# Mutations in a nanobody against a SiaC family protein

The target is a SiaC family regulatory phosphoprotein domain-containing protein from Flavobacteriales.

Target sequence: MKFHNLCIGTNGSFEVYQKITNLLGVNPNEEEGFEIWTYQVVTYEEDEYFDYINAFLNLLEPNFEKLKDLNIYQEDVTIWLFYEYEKQCSMSFNPQETKRLGESGVSLNIDCIKKEIYK

Starting nanobody, numbered sequentially along the chain: QVQLVESGGGLVQAGGSLRLSCGASGTSVSKYIMGWYRQASGKQRELVASINTDGETYYADSVKGRFTISRDNAKNTVYLQMNSLKPEDTAVYYCKALRFEKGRWHIYWGQGTQVTVSS

This is the structural model for those sequences.
Amino acid sequence: MKFHNLCIGTNGSFEVYQKITNLLGVNPNEEEGFEIWTYQVVTYEEDEYFDYINAFLNLLEPNFEKLKDLNIYQEDVTIWLFYEYEKQCSMSFNPQETKRLGESGVSLNIDCIKKEIYK
Amino acid sequence: QVQLVESGGGLVQAGGSLRLSCGASGTSVSKYIMGWYRQASGKQRELVASINTDGETYYADSVKGRFTISRDNAKNTVYLQMNSLKPEDTAVYYCKALRFEKGRWHIYWGQGTQVTVSS
């Protein structure tokens, strides 16, 4: 199971949190409070690959200037992969998407967690 | 290195008041978004109040007008003044410190302090 998160720091402003939702047009995960605006896409092993890096950059790139108007800069934005794996935590990154991510100034963070199976 | 220690919880009659304290060590509270969360038995943890690095405050609707968050930088302490307490305010109250710095989230939780409001 994979959790793909787009995370944006709000400096603890609920108004900024609401404005990010309106600006990006997607609904955040509200369980973590509003200090971090989090849009999450979950996939399972049987699902097709979700191209989260390009999907999240597609949301961000048209809106970087408007995010700056909210005092949100590239250093306030992070893409996360939480990879809950059974046997191997395998991933690959093609040269085009790594170049795009590097030019965006947005950080990618990955956490691989081995799934414990109870009998 | 950063540690948060809550104090000031206890048993109080409905309509009474308490002041919670969150003492920080290993860092300055002025650098963090500081928050109070609470978790009642069998419920999810919820944000009660926060204060950002600019001093802007947020309050959950259930506590507006009754609770006040404040920060004393000289004592490196954050307070939650709780007035007009109700049995529904019974929970473990947690202090949280959050700072976003260069693509990394720094999140710290205190151990919690029990507040019990009797009818």

All structures and binding outcomes described here are predicted, and none has been measured.

## T53V + E56D

In the binder's CDR2, T53 hydrogen-bonds to target N11, and E56 grazes target S13. With T53V + E56D, the modelled interaction gets stronger, and this variant becomes the template for further mutations. V53 only brushes N11, and D56 has no steady contact. In the binder framework, however, Y37 now meets target E32 and G33, and R45 forms a salt bridge with E32. A small shift in pose may explain the gain, which cannot be assigned to either mutation.

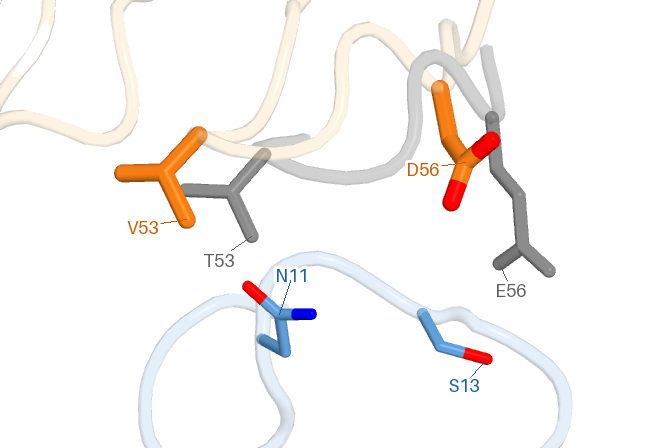
T53V + E56D beside target N11 and S13, with old side chains in gray, new ones in orange and target residues in blue. Here and below, any dashes link polar atoms that lie close in one sampled model; the discussion ignores those that don't recur across predictions.

## F100L + K102R

In the binder's CDR3, F100 rests against target E75 and D76, while K102 has no stable partner. F100L + K102R leaves predicted binding about the same, and the template stays. L100 keeps the D76 contact, and R102 grazes target S107, suggesting that position 100 does not need an aromatic ring.

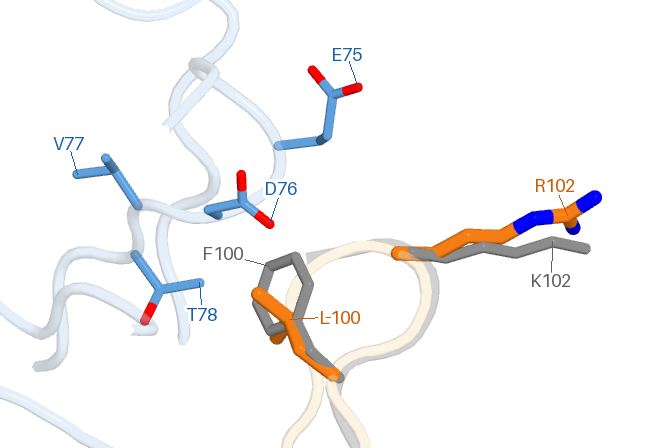
F100L + K102R with target E75, D76, V77 and T78.

## Y58Q + R104T + W105M

This variant replaces binder Y58, which lies against target F14 and F34; R104, which brushes target N109; and W105, which covers target G9 and I36. It is expected to be a far weaker binder and is dropped. No reliable pose emerges. Removing both aromatic rings plausibly costs hydrophobic packing, though the mutations' effects cannot be separated.

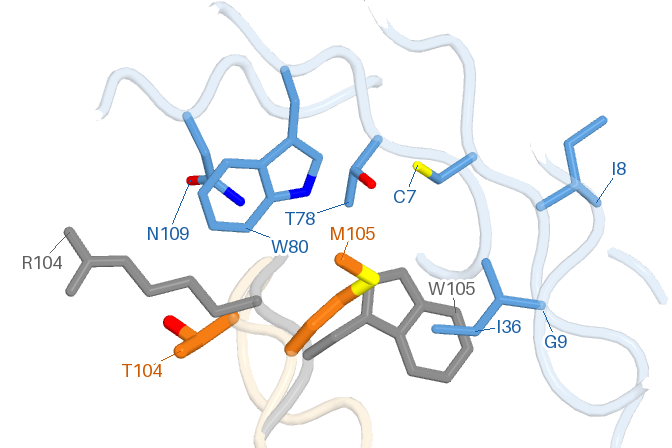
W105M and R104T laid onto the template's pose, with target C7, I8, G9, I36, T78, W80 and N109.

## V53P + K102R

Binder V53 lightly touches target N11, and binder K102 makes no lasting contact. After V53P + K102R, the modelled interaction is essentially unchanged, so the template is kept. P53 still skims N11, and R102 just reaches target E75. Both positions appear peripheral, which may explain why even a rigid proline is tolerated.

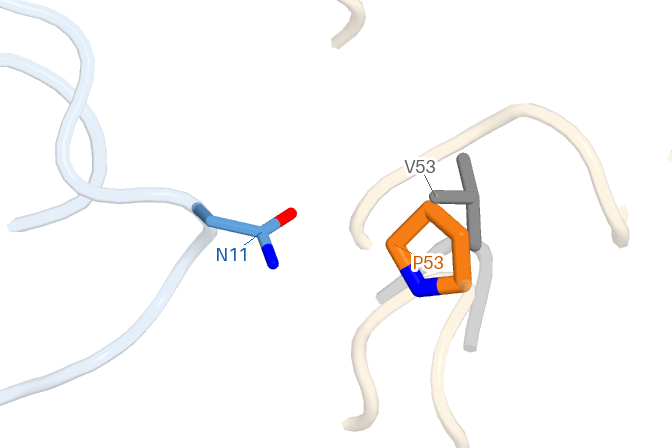
V53P beside target N11.

## N52V + Y58W

Binder N52 sits against target N11 and hydrogen-bonds to its backbone, while binder Y58 contacts target F14 and F34. N52V + Y58W makes the modelled interaction much weaker and is not carried forward. The binder cannot be placed with confidence. Valine has no side-chain group for hydrogen bonding, and tryptophan may fit the phenylalanines less well; either could be responsible.

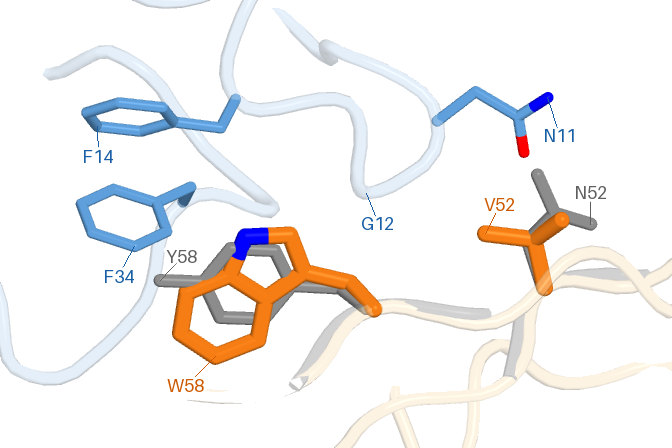
N52V + Y58W laid onto the template's pose, with target N11, G12, F14 and F34.

## R104Y + I107R

Binder R104 and I107 make only glancing contact with target N109 and I36, respectively. R104Y + I107R is expected to give a far weaker binder, and the template stands. Y104 leans on target W80, and R107 forms a salt bridge with target E32. Meanwhile, binder R45 loses its bridge to E32, and binder Y37 leaves target E32 and G33. The new contacts may come at the expense of more valuable framework ones.

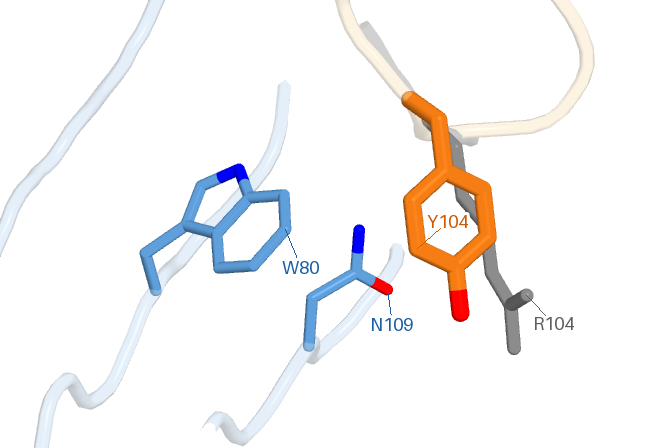
R104Y with target W80 and N109.

## F100R + R104S

These mutations replace binder F100, which lies against target E75 and D76, and binder R104, at the edge of target N109. Predicted binding hardly moves, and neither is adopted. R100 retains the ring's contacts and hydrogen-bonds to target T78 and the E75 backbone, while S104 grazes N109. The new bonds may only repay the cost of removing water from arginine.

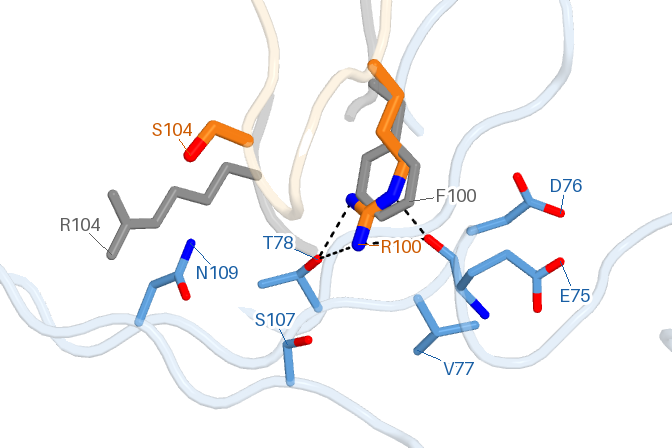
F100R + R104S with target E75, D76, V77, T78, S107 and N109.

## S50G + G103D

Binder S50 skims target G12, and the backbone of binder G103 hydrogen-bonds to target N109. The modelled interaction gets far weaker with S50G + G103D, which is discarded. There is no dependable pose to inspect. Aspartate may crowd the target or disfavor a loop shape that glycine allows, although a new glycine at position 50 could also loosen CDR2.

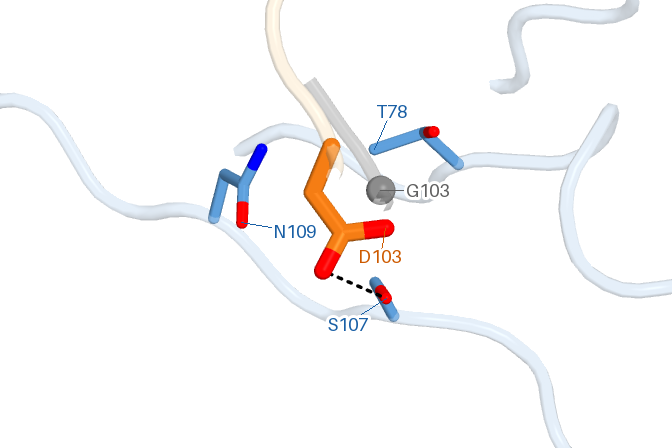
G103D with target T78, S107 and N109.

## D56E + L98F

D56E restores the starting residue at a binder position that currently lacks a steady contact. L98F enlarges a binder side chain resting on target E35 and I36. The variant is expected to be a stronger binder and becomes the template. F98 keeps the same partners and E56 brushes target S13, while binder Y37 loses touch with target G33. The ring may fill the space over I36 more fully, but its effect is not isolated.

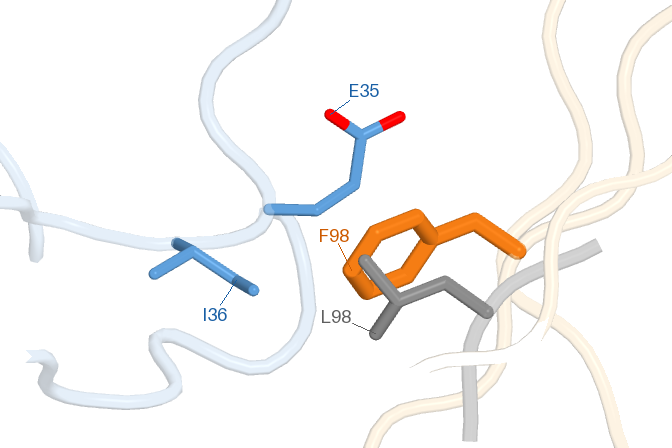
L98F with target E35 and I36.

## Y58N + G103I + W105L

In the new template, binder Y58 meets target F14 and F34, binder G103 skims target E75, T78, W80 and N109, and binder W105 lies against target C7, I36 and W80. Y58N + G103I + W105L is expected to be a much weaker binder and is set aside. Its placement is uncertain. Smaller side chains at 58 and 105 probably give up packing, and isoleucine may not fit where glycine sits.

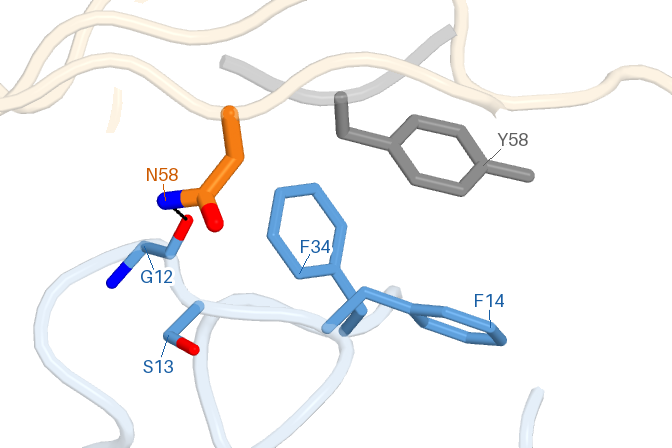
Y58N with target G12, S13, F14 and F34.

## I33V + V53T

In the binder's CDR1, I33 contacts target N11, G12 and E35, while binder V53 grazes N11. I33V + V53T produces no clear change in the modelled interaction, so the template remains. V33 keeps the same partners, and T53 regains its hydrogen bond to N11. Unless the effects cancel, neither that bond nor isoleucine's extra carbon seems to matter much.

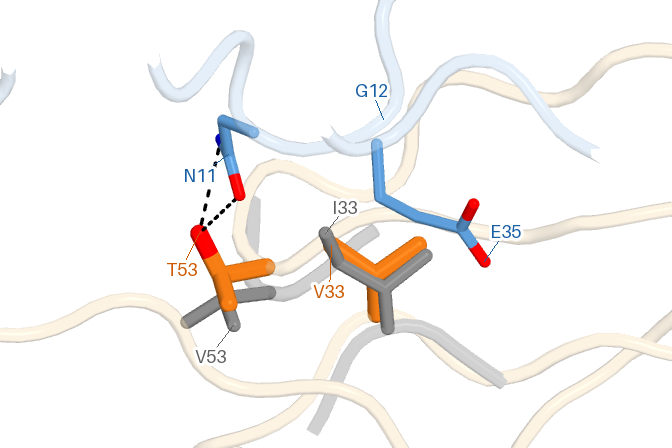
I33V + V53T with target N11, G12 and E35.

## Y58W + F98N + F100S

This variant changes binder aromatics: Y58 on target F14 and F34, F98 on target E35 and I36, and F100 on target D76. The modelled interaction gets far weaker, and the template is retained. W58 still reaches both phenylalanines, but N98 loses I36, and S100 has no steady partner. Lost nonpolar packing in CDR3 is a likely cause, though W58 may contribute.

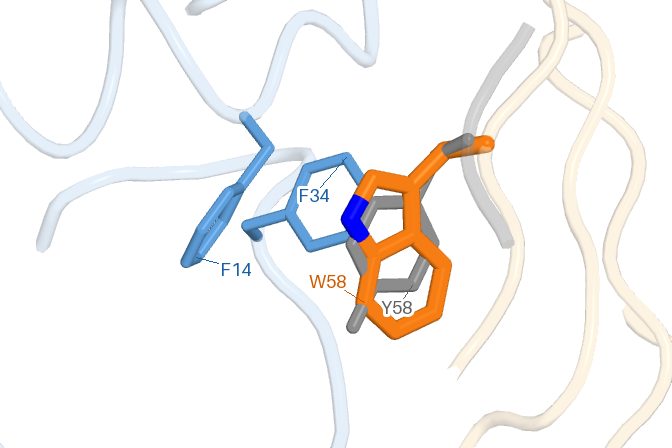
Y58W with target F14 and F34.

## S50A + D54S + F98L

Binder S50 brushes target G12, binder D54 hydrogen-bonds to target N11, and binder F98 covers target E35 and I36. A much weaker binder is expected from S50A + D54S + F98L, which is not kept. A50 grazes target F34, L98 holds the ring's partners, and binder W105 gains target I8. However, S54 loses the hydrogen bond, and binder N52 no longer nestles against N11. A looser hold on N11 may add to the cost of the smaller side chain at 98.

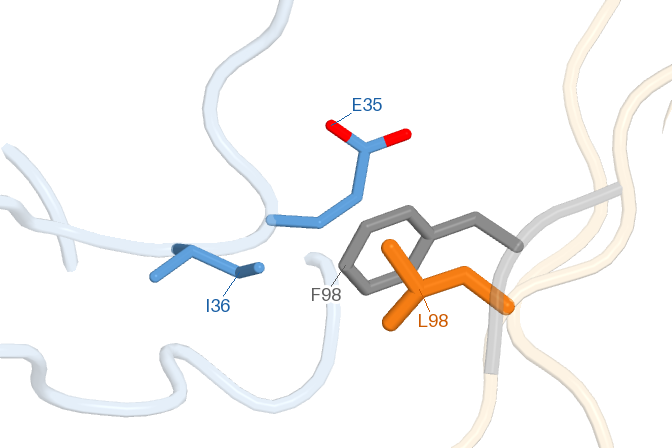
F98L with target E35 and I36.

## I33P + F100R

Binder I33 sits against target N11, G12 and E35, and binder F100 against target D76. With I33P + F100R, the modelled interaction becomes far weaker, and the variant is dropped. No trustworthy pose results. Because R100 is tolerated in an earlier template, proline is the likelier cause, perhaps by distorting the end of CDR1, but it is not tested alone.

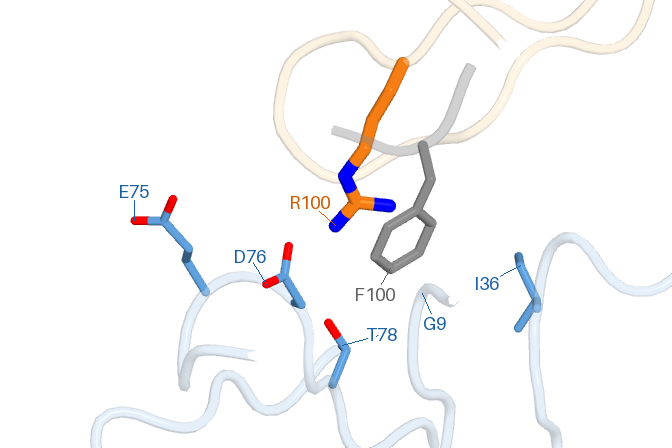
F100R laid onto the template's pose, with target G9, I36, E75, D76 and T78.

## Y58H + F98N + W105Y

The binder residues replaced here are Y58, beside target F14 and F34; F98, beside target E35 and I36; and W105, beside target C7, I36 and W80. This variant is expected to be a far weaker binder, leaving the template in place. Without a reliable pose, contacts cannot explain the result. F98N also appears in an earlier unfavorable variant, but both times position 58 changes with it.

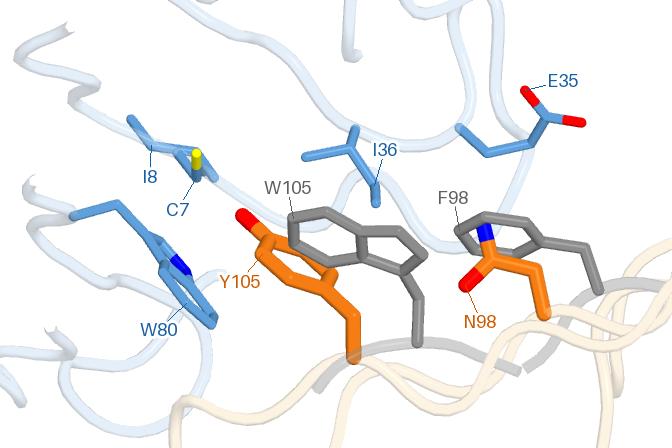
W105Y and F98N with target C7, I8, E35, I36 and W80.

## I33V + F100L + W105Y

Each mutation shrinks a binder side chain: I33 on target N11, G12 and E35, F100 on target D76, and W105 on target C7, I36 and W80. The modelled interaction gets stronger, making this variant the template. V33 and L100 preserve their contacts. Y105 gives up C7, keeps I36 and W80, and both touches and hydrogen-bonds to target T78. Binder K102 also settles against target E75. Tyrosine's ring and hydroxyl may suit this partly polar strand surface, although only the combination is shown to help.

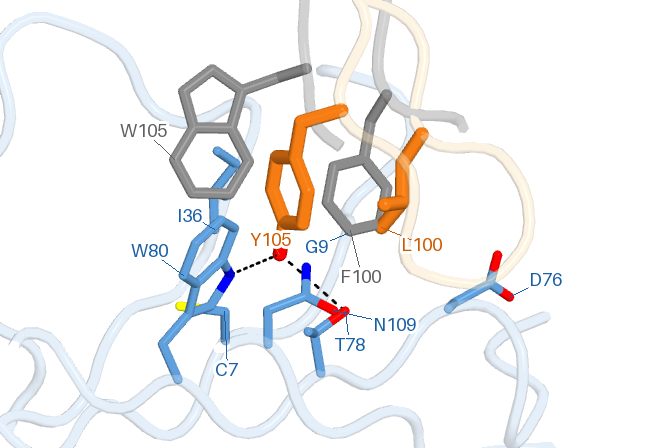
W105Y and F100L with target C7, G9, I36, D76, T78, W80 and N109.

## K96Q + Y105R

Binder K96 forms a salt bridge with target E35, and binder Y105 engages target I36, T78 and W80. K96Q + Y105R is expected to be a much weaker binder and is not adopted. Neutral Q96 only grazes E35. R105 keeps I36 and pairs with target E32, leaving T78 and W80. Binder L100 gains I36, but binder R45 loses its bridge to E32, and binder Y37 and V33 lose their packing against E32 and E35, respectively. As with I107R, an added arginine may compete with the framework for E32.

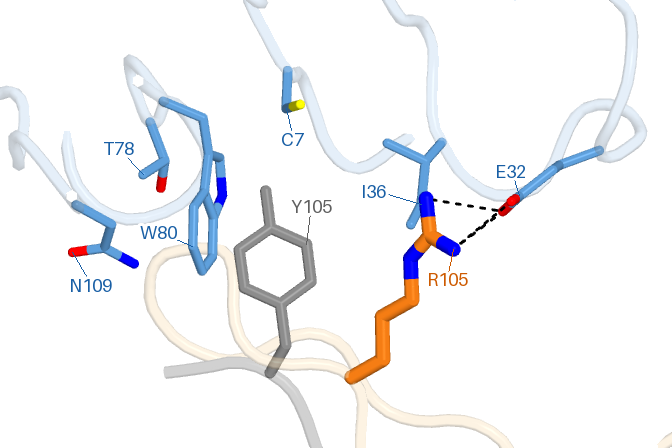
Y105R with target C7, E32, I36, T78, W80 and N109.

## I33V + T53V + L98F + F100L + W105Y

The best design overall carries these mutations relative to the starting nanobody. It is expected to be a far stronger binder than the start, and its interface is predicted with confidence.

Final sequence: QVQLVESGGGLVQAGGSLRLSCGASGTSVSKYVMGWYRQASGKQRELVASINVDGETYYADSVKGRFTISRDNAKNTVYLQMNSLKPEDTAVYYCKAFRLEKGRYHIYWGQGTQVTVSS

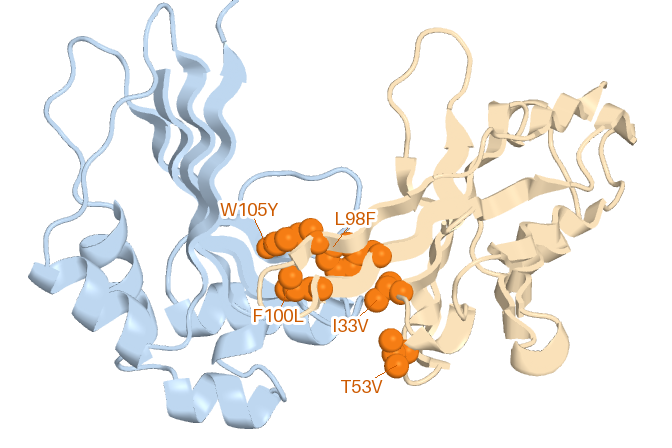
The final complex, with the target in pale blue, the binder in pale orange and side chains that differ from the start as orange spheres.

## What the target asks of a binder

The predictions favor aromatic binder residues on the target's hydrophobic patches: Y58 against target F14 and F34, F98 over target E35 and I36, and Y105 against target I36 and W80, with a hydrogen bond to target T78. Binder L47 also covers F34.

They also favor preserving the surrounding polar contacts. Binder R45 and K96 supply positive charges for target E32 and E35, binder Y37 hydrogen-bonds to E35, and binder N52 and D54 hydrogen-bond to target N11. Binder position 33 suits valine or isoleucine, and glycine at 103 lets the backbone approach target N109. Binder positions 53 and 102 appear permissive, and 100 accepts phenylalanine, leucine or arginine.

Binder changes to avoid include replacing Y58 or G103, placing a small polar residue at 98 or proline at 33, removing the hydrogen-bonding groups at 52 and 54 or the charge at 96, and adding CDR3 arginines that compete for target E32. Every variant combines mutations, so these preferences for individual positions remain inferences.